Scientist: The target is an anti-sigma factor antagonist from Chloroflexota, and the binder is a nanobody, numbered sequentially rather than by an antibody scheme.

Target: MMIETIHLKRCDLLTVKGRFDSNTSPDLEKALRASMDAGVYRIVLDMEGVEFFGSAAIRVLIATYKECRRWNRGDVLLARVPERIQRVFDIAGIAPLVKMYDDPVVAVGSF

Starting design: QVQLVESGGGLVQAGGSLRLSCAASGFTYERLKMHWYRQAPGKEREWVAAILFFIGGTHYADSVKGRFTISRDNAKNTVYLQMNSLKPEDTAVYYCNVEGFDDSSDVYPYWGQGTQVTVSS

The predicted pose of the binder on its target:
Amino acid sequence: MMIETIHLKRCDLLTVKGRFDSNTSPDLEKALRASMDAGVYRIVLDMEGVEFFGSAAIRVLIATYKECRRWNRGDVLLARVPERIQRVFDIAGIAPLVKMYDDPVVAVGSF
Amino acid sequence: QVQLVESGGGLVQAGGSLRLSCAASGFTYERLKMHWYRQAPGKEREWVAAILFFIGGTHYADSVKGRFTISRDNAKNTVYLQMNSLKPEDTAVYYCNVEGFDDSSDVYPYWGQGTQVTVSS
Repeated sequence: MMIETIHLKRCDLLTVKGRFDSNTSPDLEKALRASMDAGVYRIVLDMEGVEFFGSAAIRVLIATYKECRRWNRGDVLLARVPERIQRVFDIAGIAPLVKMYDDPVVAVGSF
Repeated sequence: QVQLVESGGGLVQAGGSLRLSCAASGFTYERLKMHWYRQAPGKEREWVAAILFFIGGTHYADSVKGRFTISRDNAKNTVYLQMNSLKPEDTAVYYCNVEGFDDSSDVYPYWGQGTQVTVSS
């Protein structure tokens, strides 16, 4: 499992790889919290390398999404969501809430 | 092995109430969404209600809105359908359907065997 944060002019870009279960999702939460604690509420999550995104990780995503959207100060955008994980997000009802992009450059550019 | 068992069906007079249960066991994966469907003899299976496990929210077919309520008890791994103001056209076999995903992120449906609801006029 790997998380890399790149601090861009208008947002943070987080590249995440590997498996996000109940044991590894706290690291995802810490990385996202670090961005928000630094005052960055515009976040792009590049998910191309994600092999598994379990219930704990989904709860972290939803919580971060809600926090970033408070007072219209930002958003959480997803890029390159693997097809199997996209189907999970569709059935869970997440897809209407969190914007998804094929290209992380486009997601960054949308801020 | 995953099993879904519906219960609570039976014979009831029009205007009456029933509560259906869908008890789940053997899950080694996460649940995303649960539906109730029903099928009357000689008709296609029709969707009745749904509950979303992560973001919350309940949804109902127009024919049951205001009369049926879907709910869940996480401690018992059970989803309920409270059916009030029952009509003869509610007569059907009621099925629960759970959509979940495993540790390979594969999504697959599970179906119960159904419980008969009969509403007499």

How does it sit?

Colleague: All structures and binding outcomes here are computed, not measured. Binder K33 in CDR1 and E99 in CDR3 rest on target I91. In CDR2, F54 lies against target S55, I58, R59, I62 and A92, and I55 against G93 and L97. CDR3 also covers the target helix bearing R84, R87 and V88, with binder D106 salt-bridged to R84.

Scientist: Binder K33 leans on target I91, which binder L52 only grazes. How would K33L+L52V change the interaction?

Colleague: It would weaken it greatly, by prediction. No reliable pose emerges, and the two substitutions' effects cannot be separated.

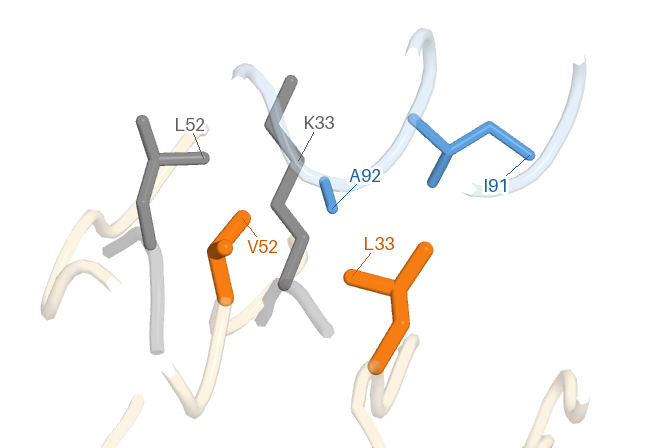
K33L+L52V near target I91 and A92, with old side chains gray, new ones orange and target residues blue. Only one of the repeated predictions is pictured each time, with dashes for its possible hydrogen bonds; only those that persist from model to model count as bonds in the text.

Scientist: Binder E30, in CDR1, brushes target S55. Would E30D make binding worse or better?

Colleague: Better, in the model. D30 packs against and hydrogen-bonds to S55, while binder D103 gains target F52. The shorter side chain probably positions its carboxylate better. This becomes the current lead.

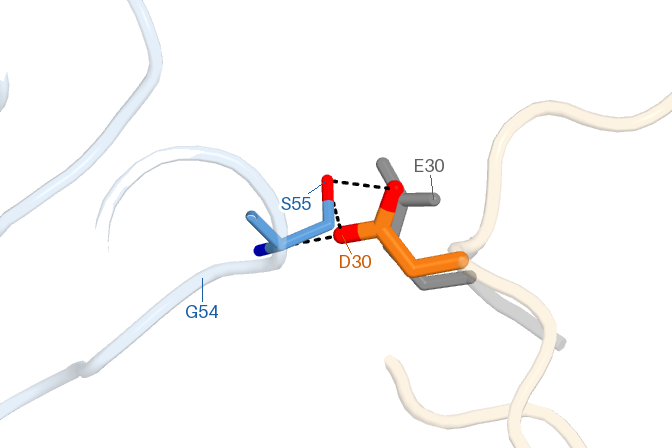
E30D beside target G54 and S55.

Scientist: Binder I55 contacts target G93 and L97, binder E99 target I91, and binder S105 target R84. Would I55L+E99Y+S105D help or hurt?

Colleague: Neither, really, as predicted, so the current lead stays. L55 meets target I62, I94 and L97, and Y99 keeps I91. D105 gains a salt bridge to target R19, packing on F52 and a backbone hydrogen bond to R84. Binder D103 and V107 lose target F52 and R87 respectively, perhaps offsetting that.

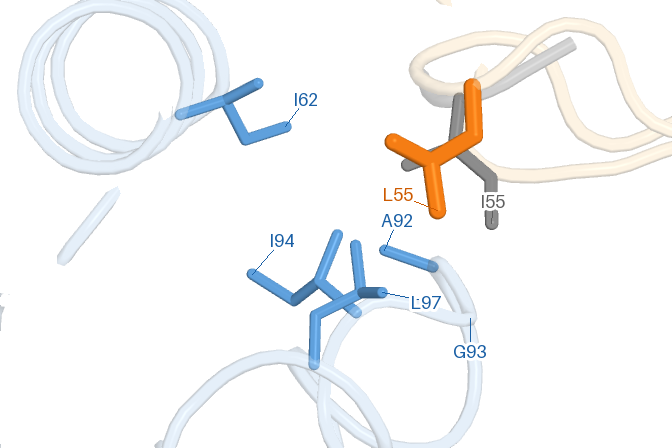
I55L among target I62, G93, I94 and L97.

Scientist: Binder L52 skims target I91, A92 and G93. Is L52N a gain-of-binding variant?

Colleague: No, it is predicted to lose binding heavily, with no dependable pose. Such light contacts hardly explain that; leucine may support the shape of CDR2.

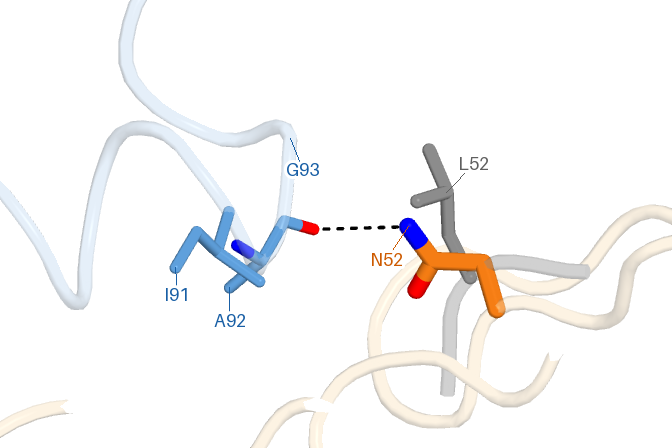
L52N near target I91, A92 and G93.

Scientist: Explain what L52S+S105G does, given that same light leucine contact and binder S105 resting on target R84.

Colleague: It impairs modelled binding. S52 just reaches target A92, and G105 only brushes F52 and R84, although binder V107 gains target V88. Both side chains shrink, possibly loosening their loops.

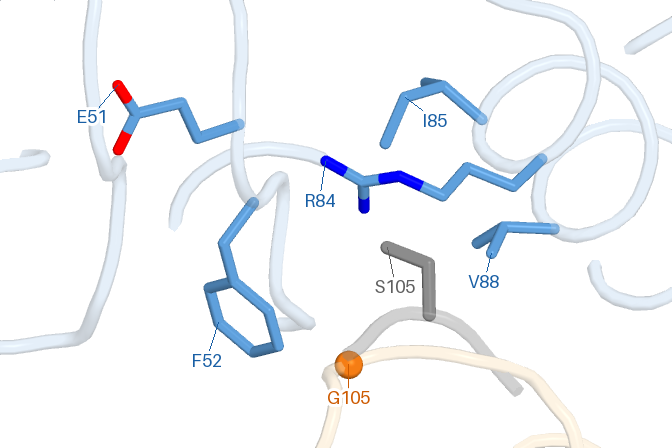
S105G near target F52, R84 and V88.

Scientist: Is it correct that S105G alone, removing the serine against target R84, outperforms the current lead?

Colleague: Incorrect; it is predicted to underperform. G105 merely grazes target R84 and V88, and a new salt bridge from binder D30 to target R59 doesn't compensate. Glycine probably costs packing and makes CDR3 floppier.

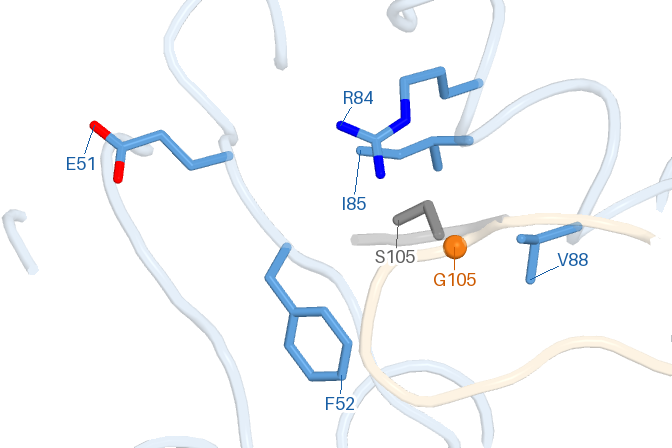
S105G alone, near target F52, R84 and V88.

Scientist: How would L52S+I55L+S105G change things? Those binder residues respectively skim target I91 through G93, contact G93 and L97, and rest on R84.

Colleague: It would weaken predicted binding. L55 adds target I62 and I94, but S52 and G105 make only faint contact, and CDR3 loses its R84 salt bridge and packing on target F52 and R87. Broader hydrophobic contact apparently cannot cover those losses.

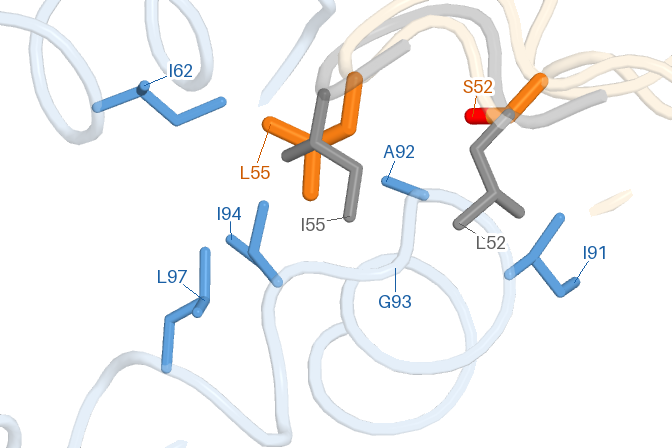
L52S and I55L near target I62, I91, I94 and L97.

Scientist: Binder L32 sits on target V88 and I91, binder L52 grazes I91 through G93, and binder S104 has a backbone hydrogen bond to R84. Would L32R+L52F+S104G bind worse or better?

Colleague: Far worse, by prediction, without a trustworthy pose. Arginine plausibly suits that hydrophobic patch poorly, but it isn't isolated here.

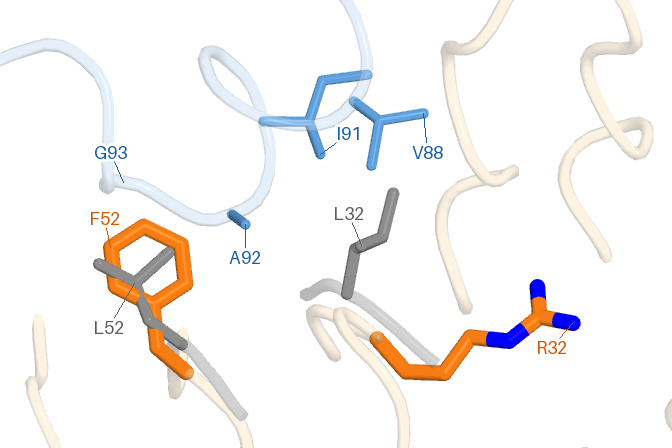
L32R and L52F overlaid on the earlier pose, near target V88, I91 and A92.

Scientist: With binder L52 skimming target I91 through G93, binder E99 on I91 and binder S105 on R84, would L52P+E99Y+S105G help or hurt?

Colleague: Hurt, the prediction says, and the pose is uncertain. S105G is already unfavorable alone, and proline may distort the start of CDR2.

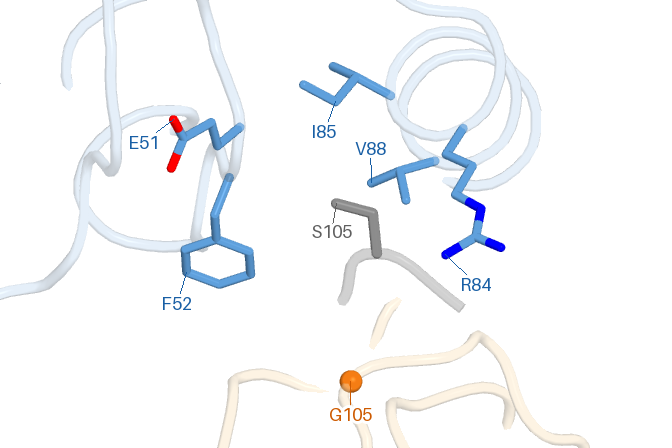
S105G overlaid on the earlier pose, near target F52, R84 and V88.

Scientist: Binder Y29 has no stable target contact, while binder F54 covers target S55, I58, R59, I62 and A92. Is Y29H+F54I a gain-of-binding variant?

Colleague: Yes, a large predicted gain, making it the current lead. H29 still lacks steady contact. I54 keeps S55, I58 and A92 and makes a backbone hydrogen bond to R59. Binder D30 salt-bridges R59, binder R31 gains target F52 and binder L52 target G93, while CDR3 loses its F52 packing and R84 salt bridge. The smaller residue may seat CDR1 and CDR2 better, though neither substitution is isolated.

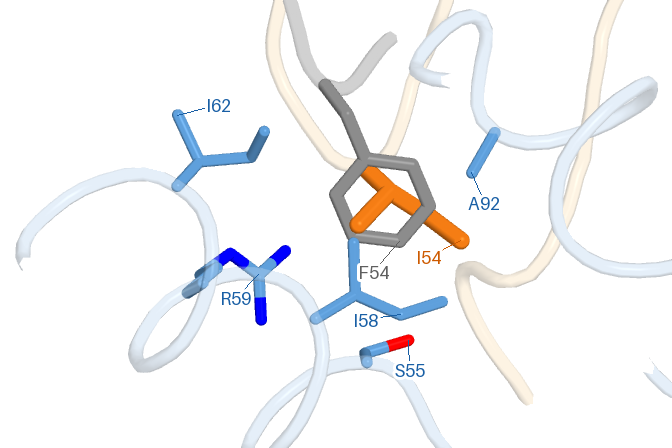
F54I against target S55, I58, R59, I62 and A92.

Scientist: Binder R31 now lies on target F52. Explain what R31H does.

Colleague: It impairs predicted binding. H31 finds no lasting partner, and the binder loses its R59 salt bridge and some packing on target A92 and G93, while gaining some on S55 and V88. These mixed shifts don't single out a cause.

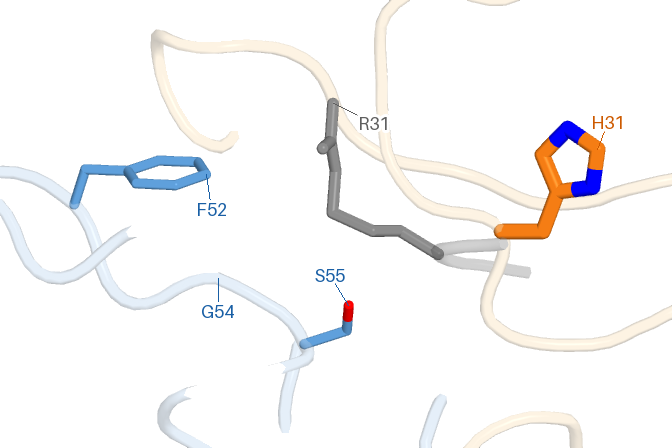
R31H near target F52, G54 and S55.

Scientist: Binder I55 contacts target A92, G93 and I94; binder G100 and D102 brush target I91 and F52 respectively. Is it correct that I55T+G100Y+D102N outperforms the current lead?

Colleague: Incorrect; it falls far short in prediction, with no convincing pose. Threonine may be too polar for that patch, or tyrosine too bulky for a glycine's place.

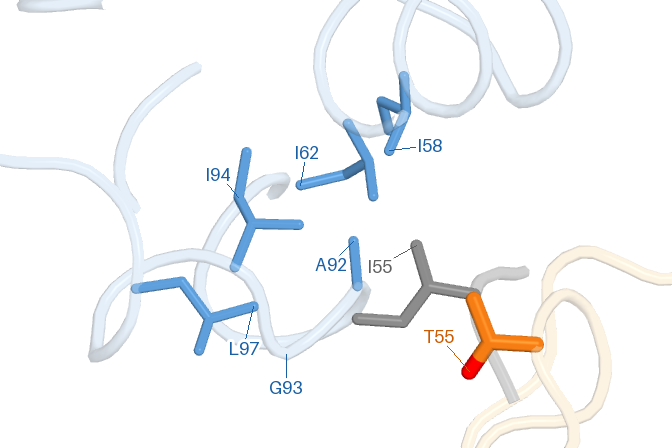
I55T overlaid on the earlier pose, near target A92, G93, I94 and L97.

Scientist: Binder R31 rests on target F52, binder I54 contacts S55, I58, R59 and A92, and binder S104 grazes R84. How would R31Q+I54Q+S104M change the interaction?

Colleague: It would sharply weaken modelled binding, leaving no reliable pose. Polar glutamine facing target I58 and A92 is one suspect.

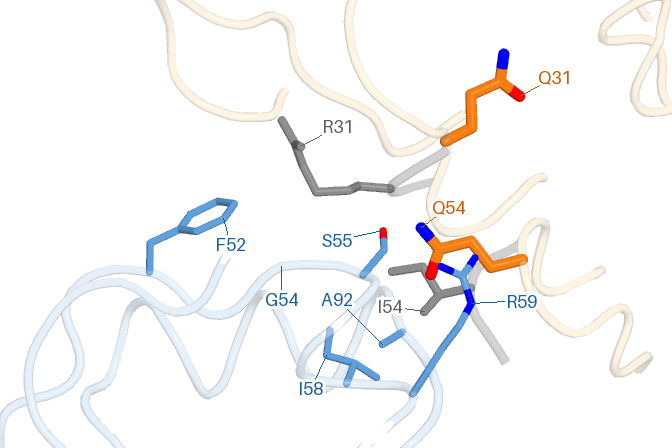
R31Q and I54Q overlaid on the earlier pose, near target F52, S55, I58 and R59.

Scientist: Binder E99 contacts target I91, binder S105 hydrogen-bonds to target E51's backbone, and binder V107 lies on R87 and I91. Would E99N+S105V+V107L bind worse or better?

Colleague: Much worse, as computed. N99 keeps I91, V105 meets target F52 and R84, and L107 adds V88. However, binder R31 loses F52, binder L52 loses G93, and binder I54 loses its R59 hydrogen bond. Repacking CDR3 may displace the other loops.

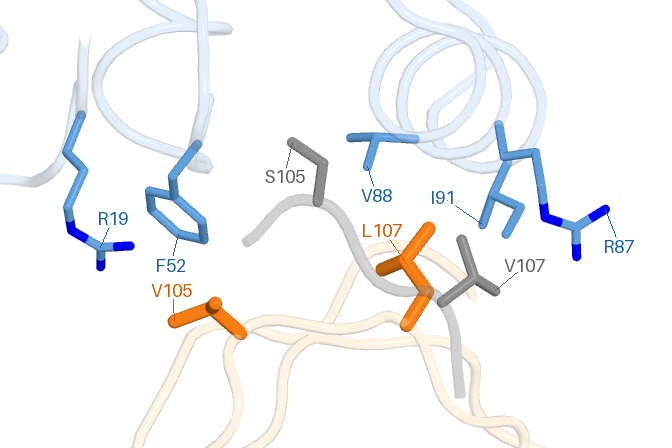
S105V and V107L near target F52, R87, V88 and I91, with the old binder overlaid on the new pose.

Scientist: With binder R31 on target F52, binder E99 on I91 and binder S105 bonded to E51's backbone, would R31P+E99Y+S105D help or hurt?

Colleague: Help, by prediction, and it becomes the current lead. P31 only brushes target S55, but binder H29 takes over F52, and Y99 keeps I91. D105 salt-bridges target R19, packs on F52 and makes a backbone hydrogen bond to R84, although binder D30 loses its R59 salt bridge. Aspartate seems suited to those arginines, yet E99Y+S105D is neutral alongside I55L in the earlier design, so context matters.

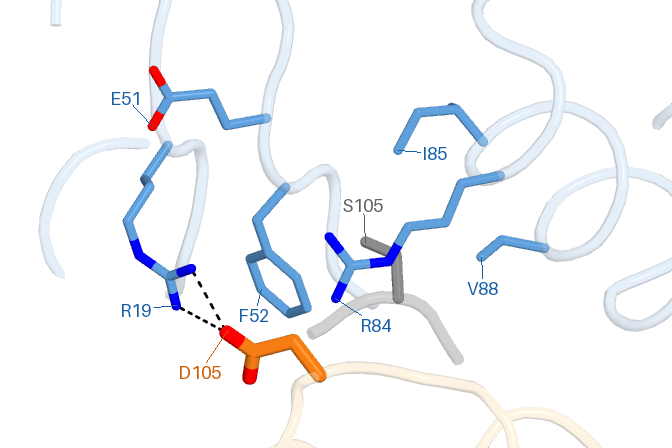
S105D near target R19, F52 and R84.

Scientist: Binder H29 contacts target F52, binder I55 target G93, and binder D105 target R19, F52 and R84. Is H29Y+I55F+D105V a gain-of-binding variant?

Colleague: No, it loses predicted binding. Y29 hydrogen-bonds to R19 and adds target D21, while F55 spreads onto I62, I94 and L97. V105 keeps F52 and R84 but cannot form the R19 salt bridge, which may outweigh the added packing.

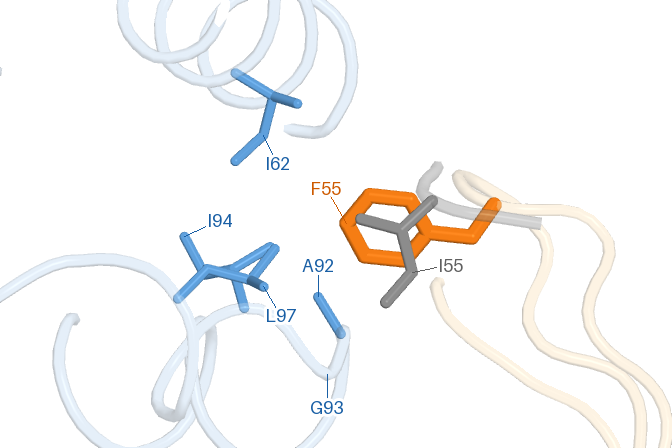
I55F among target I62, G93, I94 and L97.

Scientist: Binder H29 touches target F52, binder Y99 target I91, and binder F101 target F52, G54 and V88. Explain what H29F+Y99M+F101Y does.

Colleague: It severely impairs predicted binding. F29 has no steady contact, M99 keeps I91, and Y101 retains its packing and adds a hydrogen bond to target F53's backbone. Binder L32 loses target A92, and binder V107 its backbone bond to R87. These modest changes don't fully explain the drop.

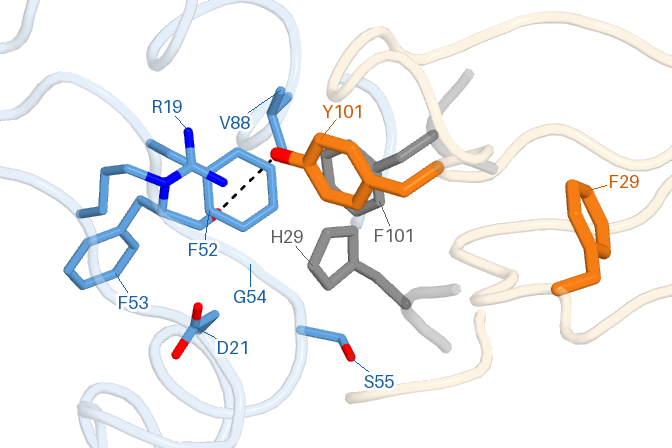
H29F and F101Y near target F52, F53, G54 and V88.

Scientist: Which design comes out best?

Colleague: The one carrying Y29H+E30D+R31P+F54I+E99Y+S105D, with a confidently modelled interface and far better predicted binding than the start.

Final design: QVQLVESGGGLVQAGGSLRLSCAASGFTHDPLKMHWYRQAPGKEREWVAAILFIIGGTHYADSVKGRFTISRDNAKNTVYLQMNSLKPEDTAVYYCNVYGFDDSDDVYPYWGQGTQVTVSS

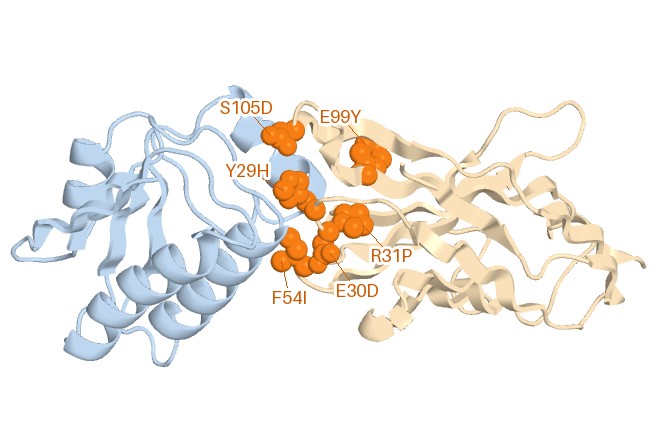
The final complex, target pale blue and binder pale orange, with side chains differing from the start as orange spheres.

Scientist: What does this target want from a binder?

Colleague: The predictions favor nonpolar surface over target V88, I91 and F52, supplied by binder L32, Y99, F101 and V107, with K33 also on I91 and H29 on F52. They favor aspartate at binder 30 beside target S55, and acidic 105 and 106 facing target R19 and R84. Isoleucine suits binder 54, against target I58, and 55, against G93, though the evidence comes from combined substitutions.

They argue for keeping binder L52 despite its light contact, and against glycine at 105 or histidine at 31. Polar replacements at 32, 54 and 55 look risky, again only in combinations. Extra contacts alone don't promise better predicted binding, since gains on one loop often accompany losses elsewhere.